# Fitting a helical minibinder to a pyridoxamine 5'-phosphate oxidase domain protein

The chemical problem at this site was a mixed surface: aromatic and aliphatic side chains lay among loops with charged groups and exposed backbone. A binder had to cover greasy patches without stranding the polar groups beside them. The target was a pyridoxamine 5'-phosphate oxidase N-terminal domain-containing protein from Micrococcales, and the binder had 63 residues. Nothing was measured in an assay; all structures and effects on binding were computed.

Target sequence: MDETDHAADDTRLARGILDAATYVVLSTADADGVPWATPVWFAAERYRSLWWVSRPGARHSLNLAARPRFAAIAFDGAARPGTGQGLYLAGRATVVTAADDATHGLSLFTADLARQGADPFDPSLVGEGAAFRLYRAVVEQAWILDPRTGSDVRVPVTL

Starting binder: SDDDEDMSEEEKERARQKFKRQMMKVFLNRIKRFLKENGGGSPEAIEYIRFAIAIMEMILAEL

The two are predicted to dock like this:
């Protein structure tokens, strides 16, 4: 198998992890670089964006307001030890303020909740003065554990 | 009035609790699907359920 075949296989594997995940463990830092990690439920869009809803006072929300960089991990928590795969992500995440972007992202988030059996999410609950904010993470880099070796080596992947 | 669109702190708390209940339904449905696909009696299934509940609680704490 040549290098091109490995890259396509790796992309398919990474996309499969993301398609199966409904939350990521999101890592953020404050202005001083003090890290914070928390899982967030998300809706994925075209393997480039992750959308989620959180209160603006959450520590990850405050961190992103000060410093819009994130790292994240998606993994199959049901995998047997030694057989699991992980998807590592990095990029930028910000609160969504543009009305068209908010409408778009909330429609994706609501459709994901509906597919999972939840009631419709009321979009009036998101925005300045409301209970929640919408966030968008743009994925700039991704990696998987190298599927060709038995070692814990991360290889870059194009999603 | 000009401030009618702002939610009171009480309204925000009610909205958070309602959304937490919606999300809990989502998490329970995922656990049910896992049990159907993998069986519910094994030590691995029990650990998955404990892990899934812990993740659910951490996510809900930030809503």
């Amino acid at each position: 198998m040549d290098e091109t075949d490995h890259a396509a296989d790796d992309t398919r594997l990474a996309r499969g992890i993301l398609d199966a995940a409904t939350y990521v463990v999101l890592s953020t830092a404050d202005a001083d670089g003090v890290p914070w990690a928390t899982p967030v439920w998300f809706a994925a869009e075209r393997y480039r964006s992750l959308w989620w809803v959180s209160r603006p006072g959450a520590r990850h929300s405050l961190n992103l307001a000060a410093r819009p960089r994130f790292a994240a991990i998606a993994f199959d928590g049901a995998a047997r030890p030694g057989t699991g795969q992980g998807l590592y992500l990095a990029g930028r995440a910000t609160v969504v303020t543009a009305a068209d972007d908010a409408t778009h992202g909330l429609s994706l988030f609501t459709a994901d909740l509906a597919r999972q059996g939840a009631d419709p999410f009321d979009p009036s609950l998101v925005g300045e003065g409301a209970a929640f904010r919408l966030y968008r993470a743009v994925v700039e880099q991704a990696w998987i554990l190298d599927p060709r070796t038995g070692s814990d080596v991360r290889v870059p992947v194009t999603l | 009035s000009d401030d009618d669109e702002d939610m009171s702190e009480e309204e925000k708390e009610r909205a958070r609790q309602k959304f937490k209940r919606q999300m809990m339904k989502v998490f329970l449905n995922r656990i049910k699907r896992f049990l159907k696909e993998n069986g519910g009696g094994s030590p691995e299934a029990i650990e998955y359920i404990r892990f899934a509940i812990a993740i659910m609680e951490m996510i809900l704490a930030e809503l």

Each mutant was built on the current lead, meaning the best design so far, and compared with it.

## The helical face and its edges

The first mutant was Y48E/I55A, in the binder's second helix, where Y48 rested on target A78 and I55 on target Y23. Its predicted effect was to reduce binding sharply, and no reliable pose emerged. Shrinking one nonpolar contact and putting a charge at the other probably undermined the helix's packing, though the two effects could not be separated.

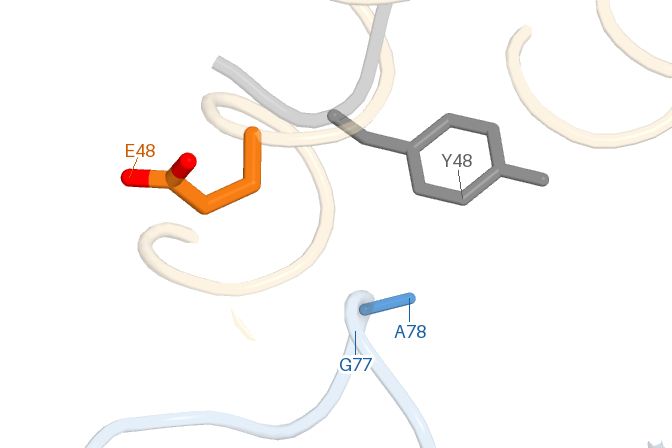
Y48E overlaid on the earlier pose near target G77 and A78, with the old side chain gray, the new one orange and target residues blue. Only one of the repeated predictions is pictured each time, with dashes for its possible hydrogen bonds; the text follows the consensus of the predictions, so the two can differ.

F19I/N29L/M58I spanned both helices. Binder F19 sat among target F109, F121 and F132, N29 hydrogen-bonded to the backbone of target Q116, and M58 lay against target P39. The mutant was predicted to be a far poorer binder and could not be placed with confidence. Losing a ring from the aromatic cluster was a plausible cause, but leucine also lacked asparagine's hydrogen-bonding amide.

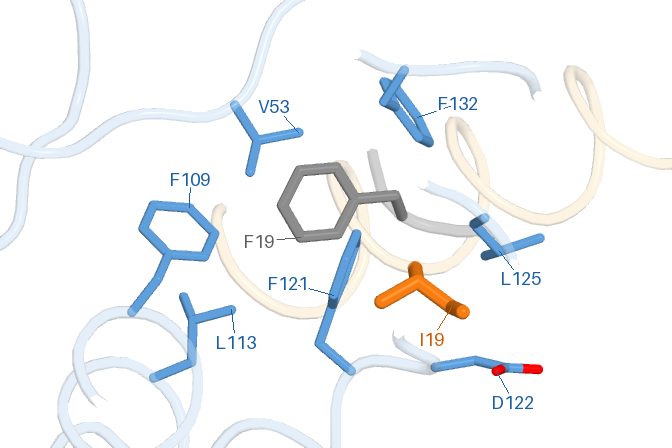
F19I overlaid on the earlier pose among target F109, F121 and F132.

In Q22L/E62Q, the old Q22 on the first helix hydrogen-bonded to the backbone of target D119, while E62 at the end of the second only grazed target T38, R55, A58, R59 and H60. Given these edits, the binder was expected to bind much worse. Its pose was uncertain, but removing an acid beside the target's arginines may have cost electrostatic attraction.

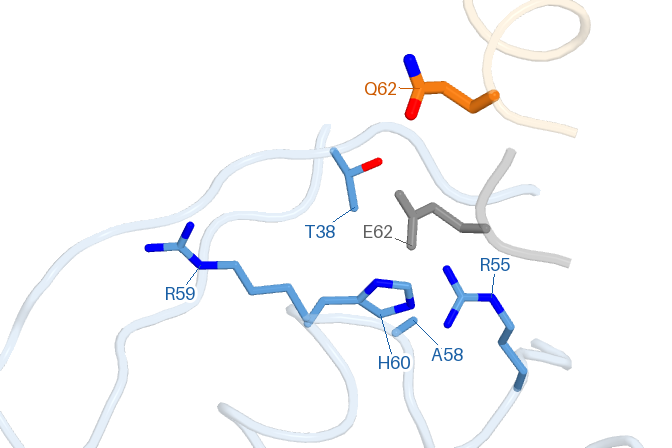
E62Q overlaid on the earlier pose near target R55, R59 and H60.

M23I/V26A changed the middle of the first helix. Both old residues touched target W41, with M23 also reaching target L113 and V26 target Q116. When the pair was modeled, the complex was stabilized, and this mutant became the current lead. I23 kept only W41, while A26 kept valine's partners. Elsewhere, binder Q22 gained target F121, K25 gained target A118, and R30 bonded to the backbone of target A20. Shorter side chains may have let the helix settle around the tryptophan, although neither edit was tested alone.

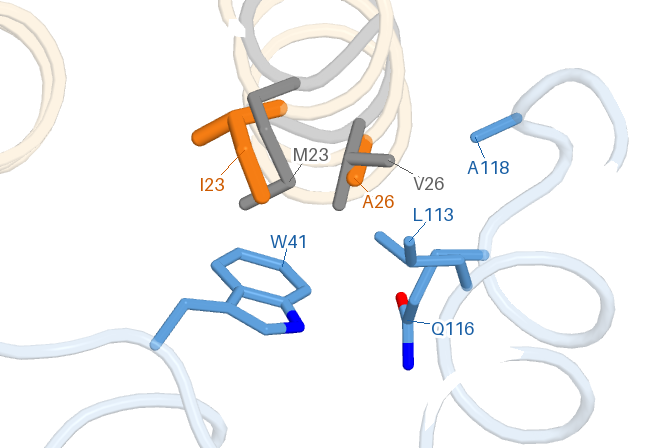
M23I and V26A with target W41, L113, Q116 and A118.

R30Q replaced the first-helix arginine that now bonded to target A20 and leaned on target T22. It did essentially nothing to predicted binding and was not kept. Q30 hydrogen-bonded to T22, binder K25 bonded to the backbone of target G117, and binder I59 reached target V40, apparently an even trade.

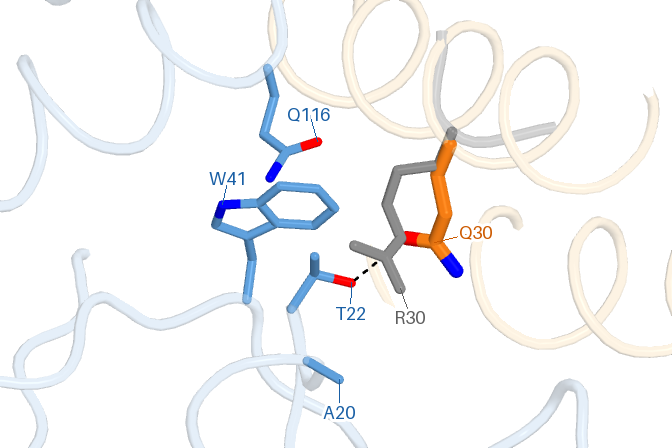
R30Q with target A20, T22, W41 and Q116.

## The second helix and the C-terminus

Y48F/I55L/L63A altered the residues lying on target A78 and Y23, along with the terminal leucine, whose backbone bonded to target R55. Against the current lead, it was predicted to leave a much poorer binder. Those contacts survived and L55 added target P39, but binder E62 lost its backbone bond to R55. Such modest contact changes did not readily explain so large a drop.

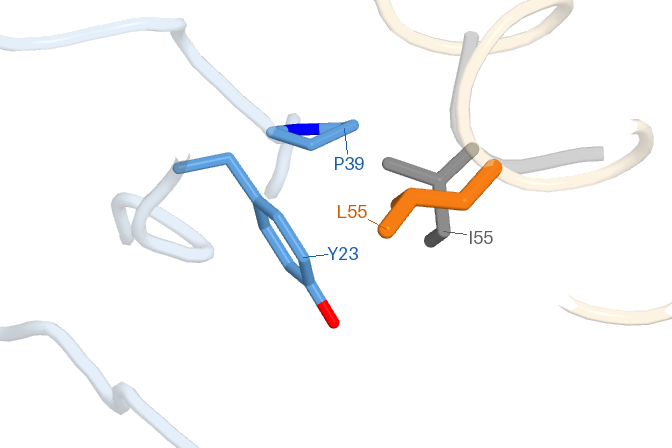
I55L with target Y23 and P39.

K18L/M58V combined a first-helix lysine that skimmed target D122 and L125 with the methionine on target P39. With these edits the binder was expected to bind about as before, so the current lead stayed. L18 still brushed L125 and V58 still covered P39, suggesting that a shorter nonpolar group could serve against the proline.

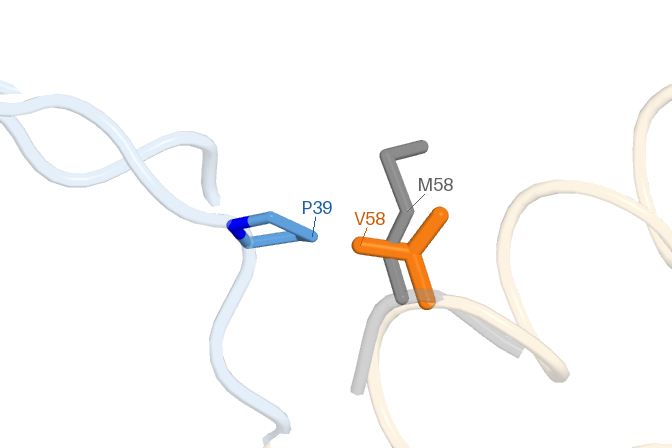
M58V beside target P39.

F51H put a more polar ring where the second helix met target F75 and G77. The modeled complex was essentially unaffected, and the edit was dropped. H51 kept that packing and hydrogen-bonded to target Y23, while binder D6 lost target G129 and Q22 lost target F121. These losses, or the cost of desolvating histidine, may have offset the new bond.

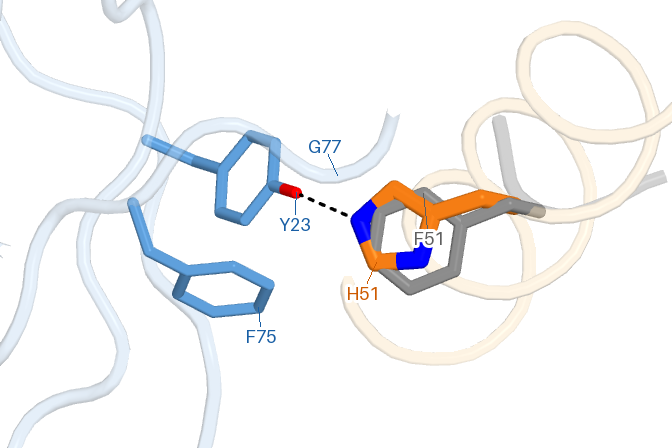
F51H with target Y23, F75 and G77.

E62Y replaced the glutamate whose backbone bonded to target R55. The computed effect was a large reduction in binding. Y62 lay against target W36 and no longer made that bond. Aromatic packing was apparently a poor substitute for an acid in this basic neighborhood.

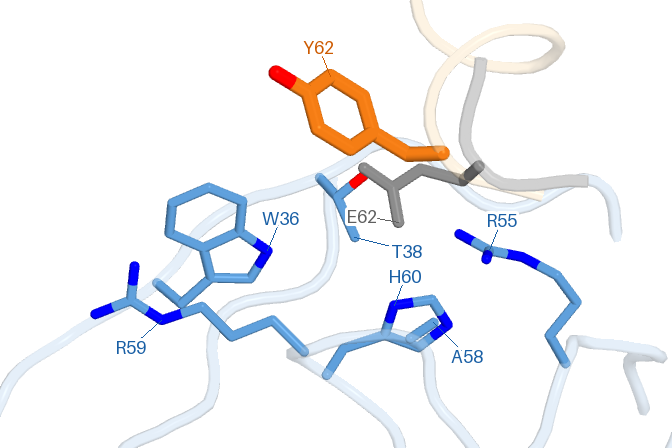
E62Y with target W36, R55, R59 and H60.

R16N/R30L/L63Y came next. Binder R16, on the first helix, touched target F132 and the like-charged R55; R30 engaged target A20 and T22; and the L63 backbone bonded to R55. The mutant was predicted to be a far weaker binder, with no dependable pose. Any relief of charge repulsion was perhaps outweighed by lost hydrogen bonding at position 30 or extra bulk at the terminus.

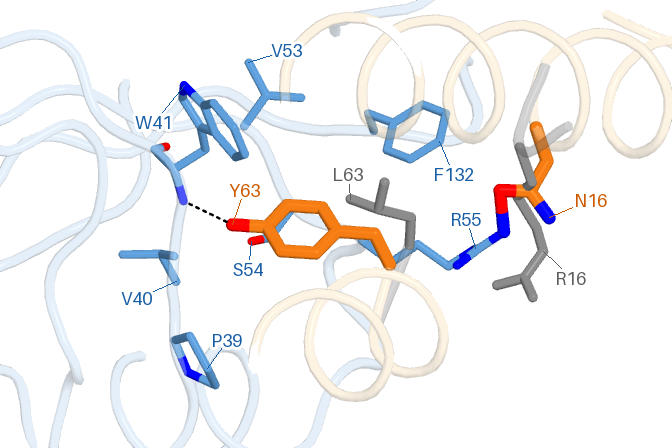
L63Y and R16N near target W41, V53, R55 and F132.

L63F changed only that terminal leucine, with its backbone bond to target R55. Given this edit, the binder was expected to bind worse. F63 lay on target F132 and gave up the bond, while binder E62 gained target T38 and Q22 lost target F121. The larger ring may have drawn the terminus away from its polar partner.

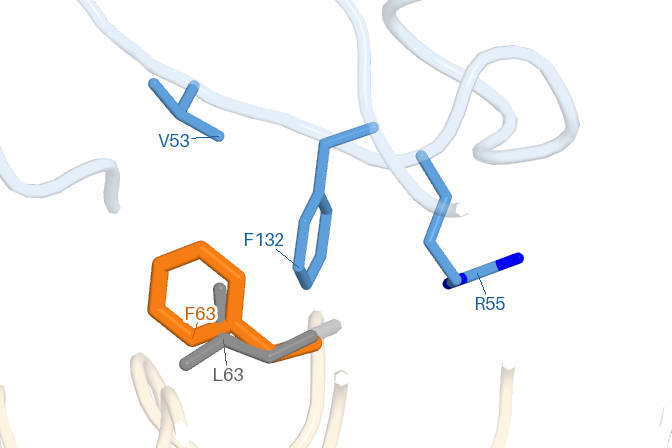
L63F with target V53, R55 and F132.

## The first helix, from target W41 to the D119 loop

F27L removed a binder ring that rested on target W41. When it was modeled, the complex was destabilized. L27 still touched the tryptophan, but binder E62 lost its backbone bond to target R55. Leucine probably matched the flat indole less well than phenylalanine did, a reminder that keeping a contact need not preserve its quality.

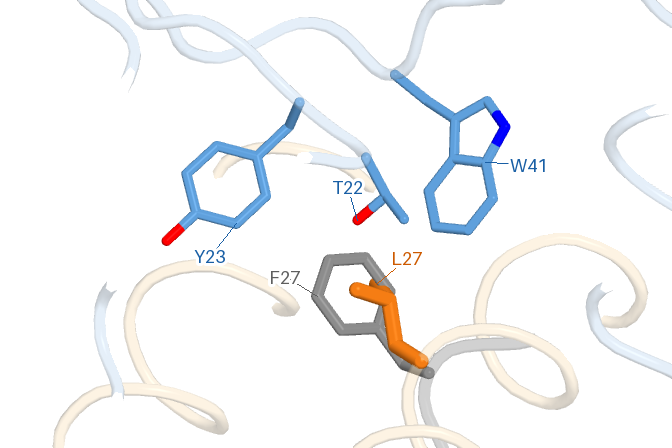
F27L with target T22, Y23 and W41.

Q22I replaced a glutamine that hydrogen-bonded to the backbones of target D119 and P120 and touched target F121. It improved predicted binding and was carried into the current lead. I22 gave up the hydrogen bonds and nestled against target L113, D119 and F121, so burying nonpolar surface seemed to be worth more here. The earlier loss with Q22L/E62Q could therefore have come from E62Q, or from leucine's different shape.

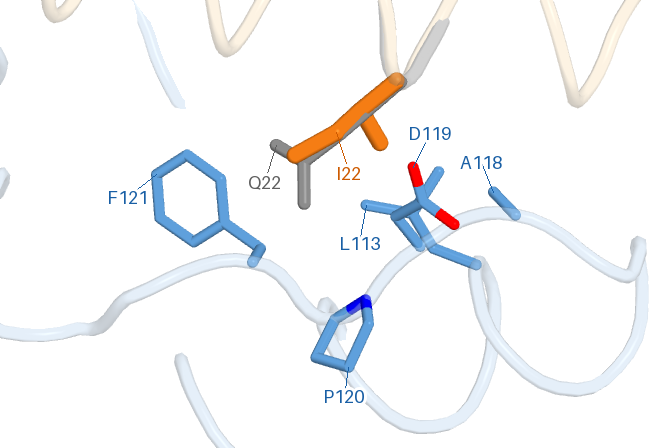
Q22I with target L113, D119, P120 and F121.

One helical turn along, K25I replaced a lysine that touched target A118 and formed a salt bridge with target D119. It was predicted to leave the binder about unchanged and was not adopted. I25 kept the A118 contact without the salt bridge, which had perhaps contributed little because water competed for both charges.

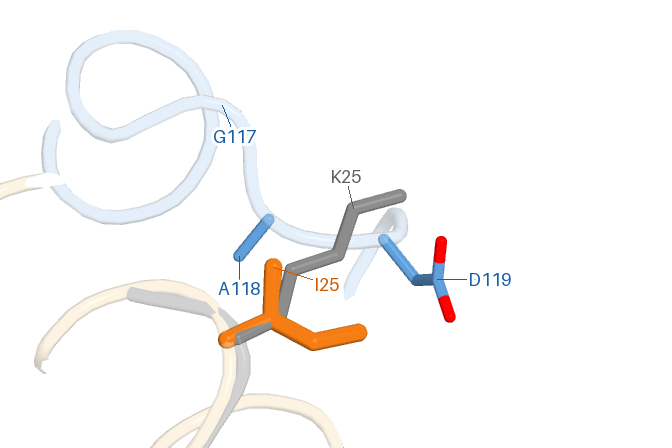
K25I with target G117, A118 and D119.

## The polar margins and the surroundings of target Q116

E62K reversed the charge of the residue whose backbone bonded to target R55. With lysine there, the binder was expected to bind far worse. The backbone bond survived. Binder R16 and N29 gained packing with target R55 and Q116, respectively, while I22 lost target D119 and Y48 lost target A78. Together with the glutamine and tyrosine mutants, this pointed to negative charge as the useful feature at position 62.

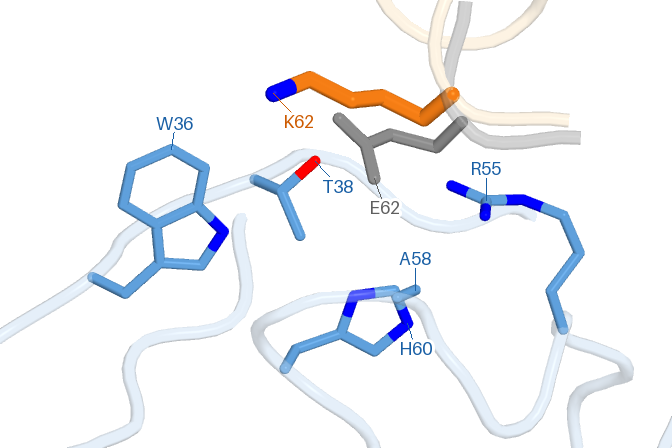
E62K with target W36, T38, R55 and H60.

G40A/E44Q/A52S lay largely outside the interface. Binder G40 in the connecting loop and A52 in the second helix had no persistent target partner, and E44 only grazed target R80. In the model the complex was stabilized, and all three edits entered the current lead. The new residues made no new target contacts, but binder R30 gained a hydrogen bond to target T22, and the close approach of like charges between binder R16 and target R55 disappeared. An indirect shift in shape was possible, though the contacts did not identify a responsible edit.

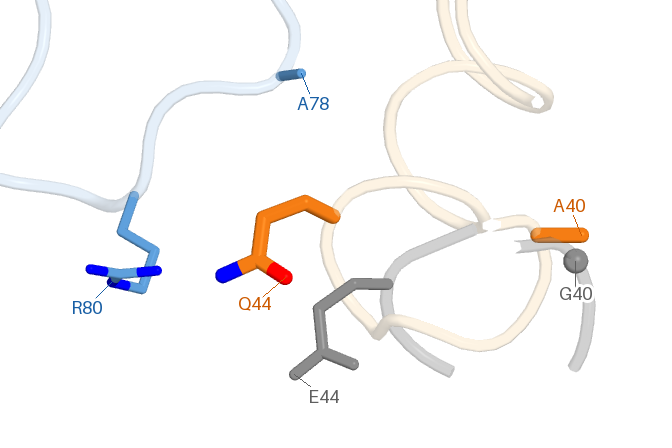
E44Q and G40A with target A78 and R80.

A26R/Q44E enlarged the alanine facing target W41 and Q116 and restored the acid where Q44 skimmed target R80. The predicted effect was a steep reduction in binding. R26 kept alanine's partners, reached target T22 and formed a salt bridge with target D112. However, binder R30 lost its bond to T22, I59 lost target Y23 and V40, and E44 had no lasting contact. Arginine may have wedged the surfaces apart, although the reversion could also have contributed.

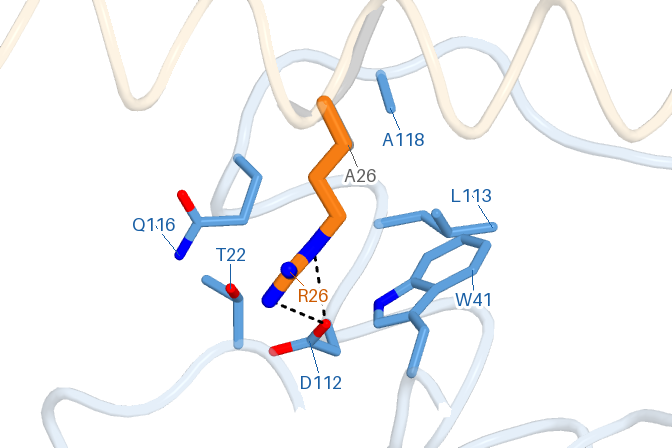
A26R with target T22, W41, D112 and Q116.

R30Q was then tried on the newer lead, whose arginine bonded to target T22 and the A20 backbone and lay against target T22, W41 and Q116. The prediction was again an essentially unchanged binder, so arginine stayed. Q30 kept only the bond to T22, while binder K18 gained a salt bridge with target D122 and A15 lost target L125. A shorter hydrogen-bonding side chain seemed sufficient.

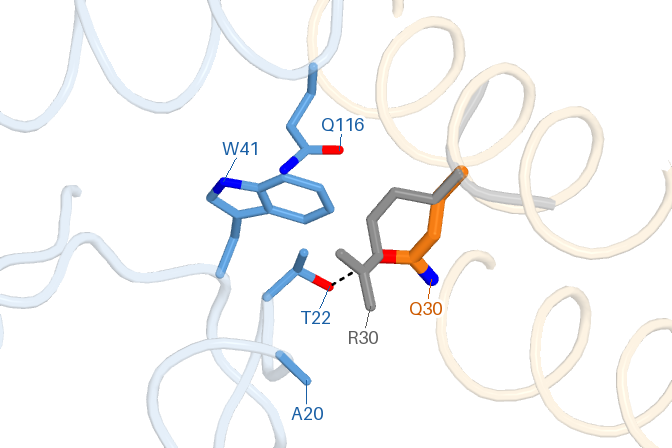
R30Q beside target A20, T22, W41 and Q116.

D6E/K12R/A26T changed a binder loop residue on target G129, a first-helix lysine on target A131, and the alanine on target W41 and Q116. Given these edits, the binder was expected to bind much worse. Each new residue kept its partners, and binder R30 gained a bond to Q116, but binder R33 lost its own. Binder K25 also lost target A118, and I59 lost target V40. Threonine, branched like the original valine, may have crowded position 26, though its effect was not isolated.

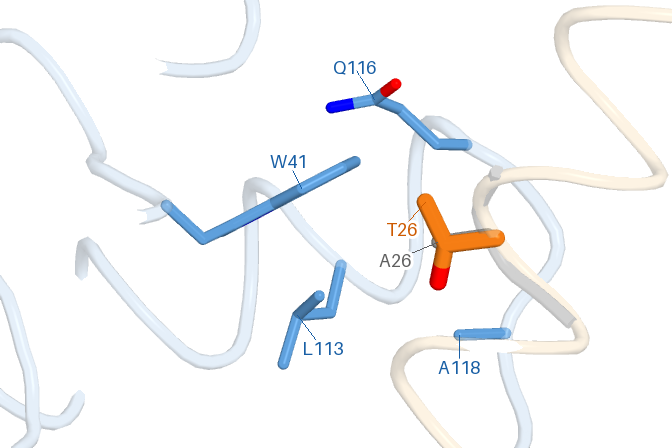
A26T with target W41, L113, Q116 and A118.

## The whole interface

The best design carried Q22I/M23I/V26A/G40A/E44Q/A52S and was predicted to bind far better than the start.

Final binder: SDDDEDMSEEEKERARQKFKRIIMKAFLNRIKRFLKENGAGSPQAIEYIRFSIAIMEMILAEL

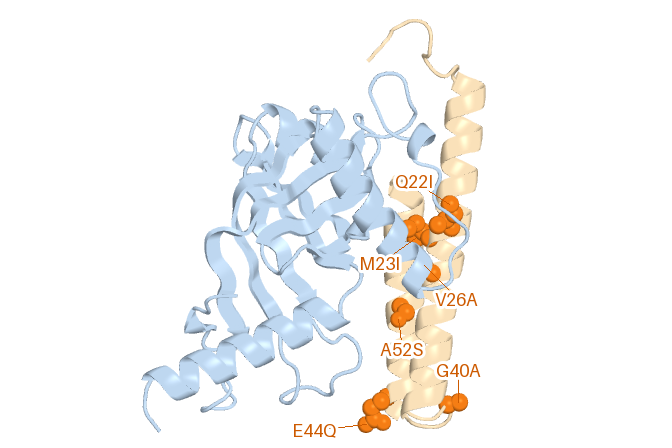
The final complex, with the target pale blue, the binder pale orange and side chains that differ from the start as orange spheres.

The predictions favored a closely fitted nonpolar face on the binder's first helix: F19 in the cluster of target F109, F121 and F132, I22 against target L113 and F121, and I23 and aromatic F27 on target W41. Alanine suited position 26, although every comparison there included other edits. On the second helix, the favored design retained Y48 on target A78, with I55 and I59 over target Y23 and P39. Support for binder F19, Y48 and I55 came only from combined edits, and I59 was never varied.

Around that face, the predictions favored an acid at binder position 62, which in the final model formed a salt bridge with target R55, along with leucine at 63 and arginine or glutamine at 30 to hydrogen-bond with target T22. Binder positions 18, 25, 51 and 58 tolerated the replacements tried. The changes they argued against were removing the charge at 62, adding a ring at 63, losing the rings at 19 or 27, and enlarging residue 26, even where the larger side chain gained a contact of its own.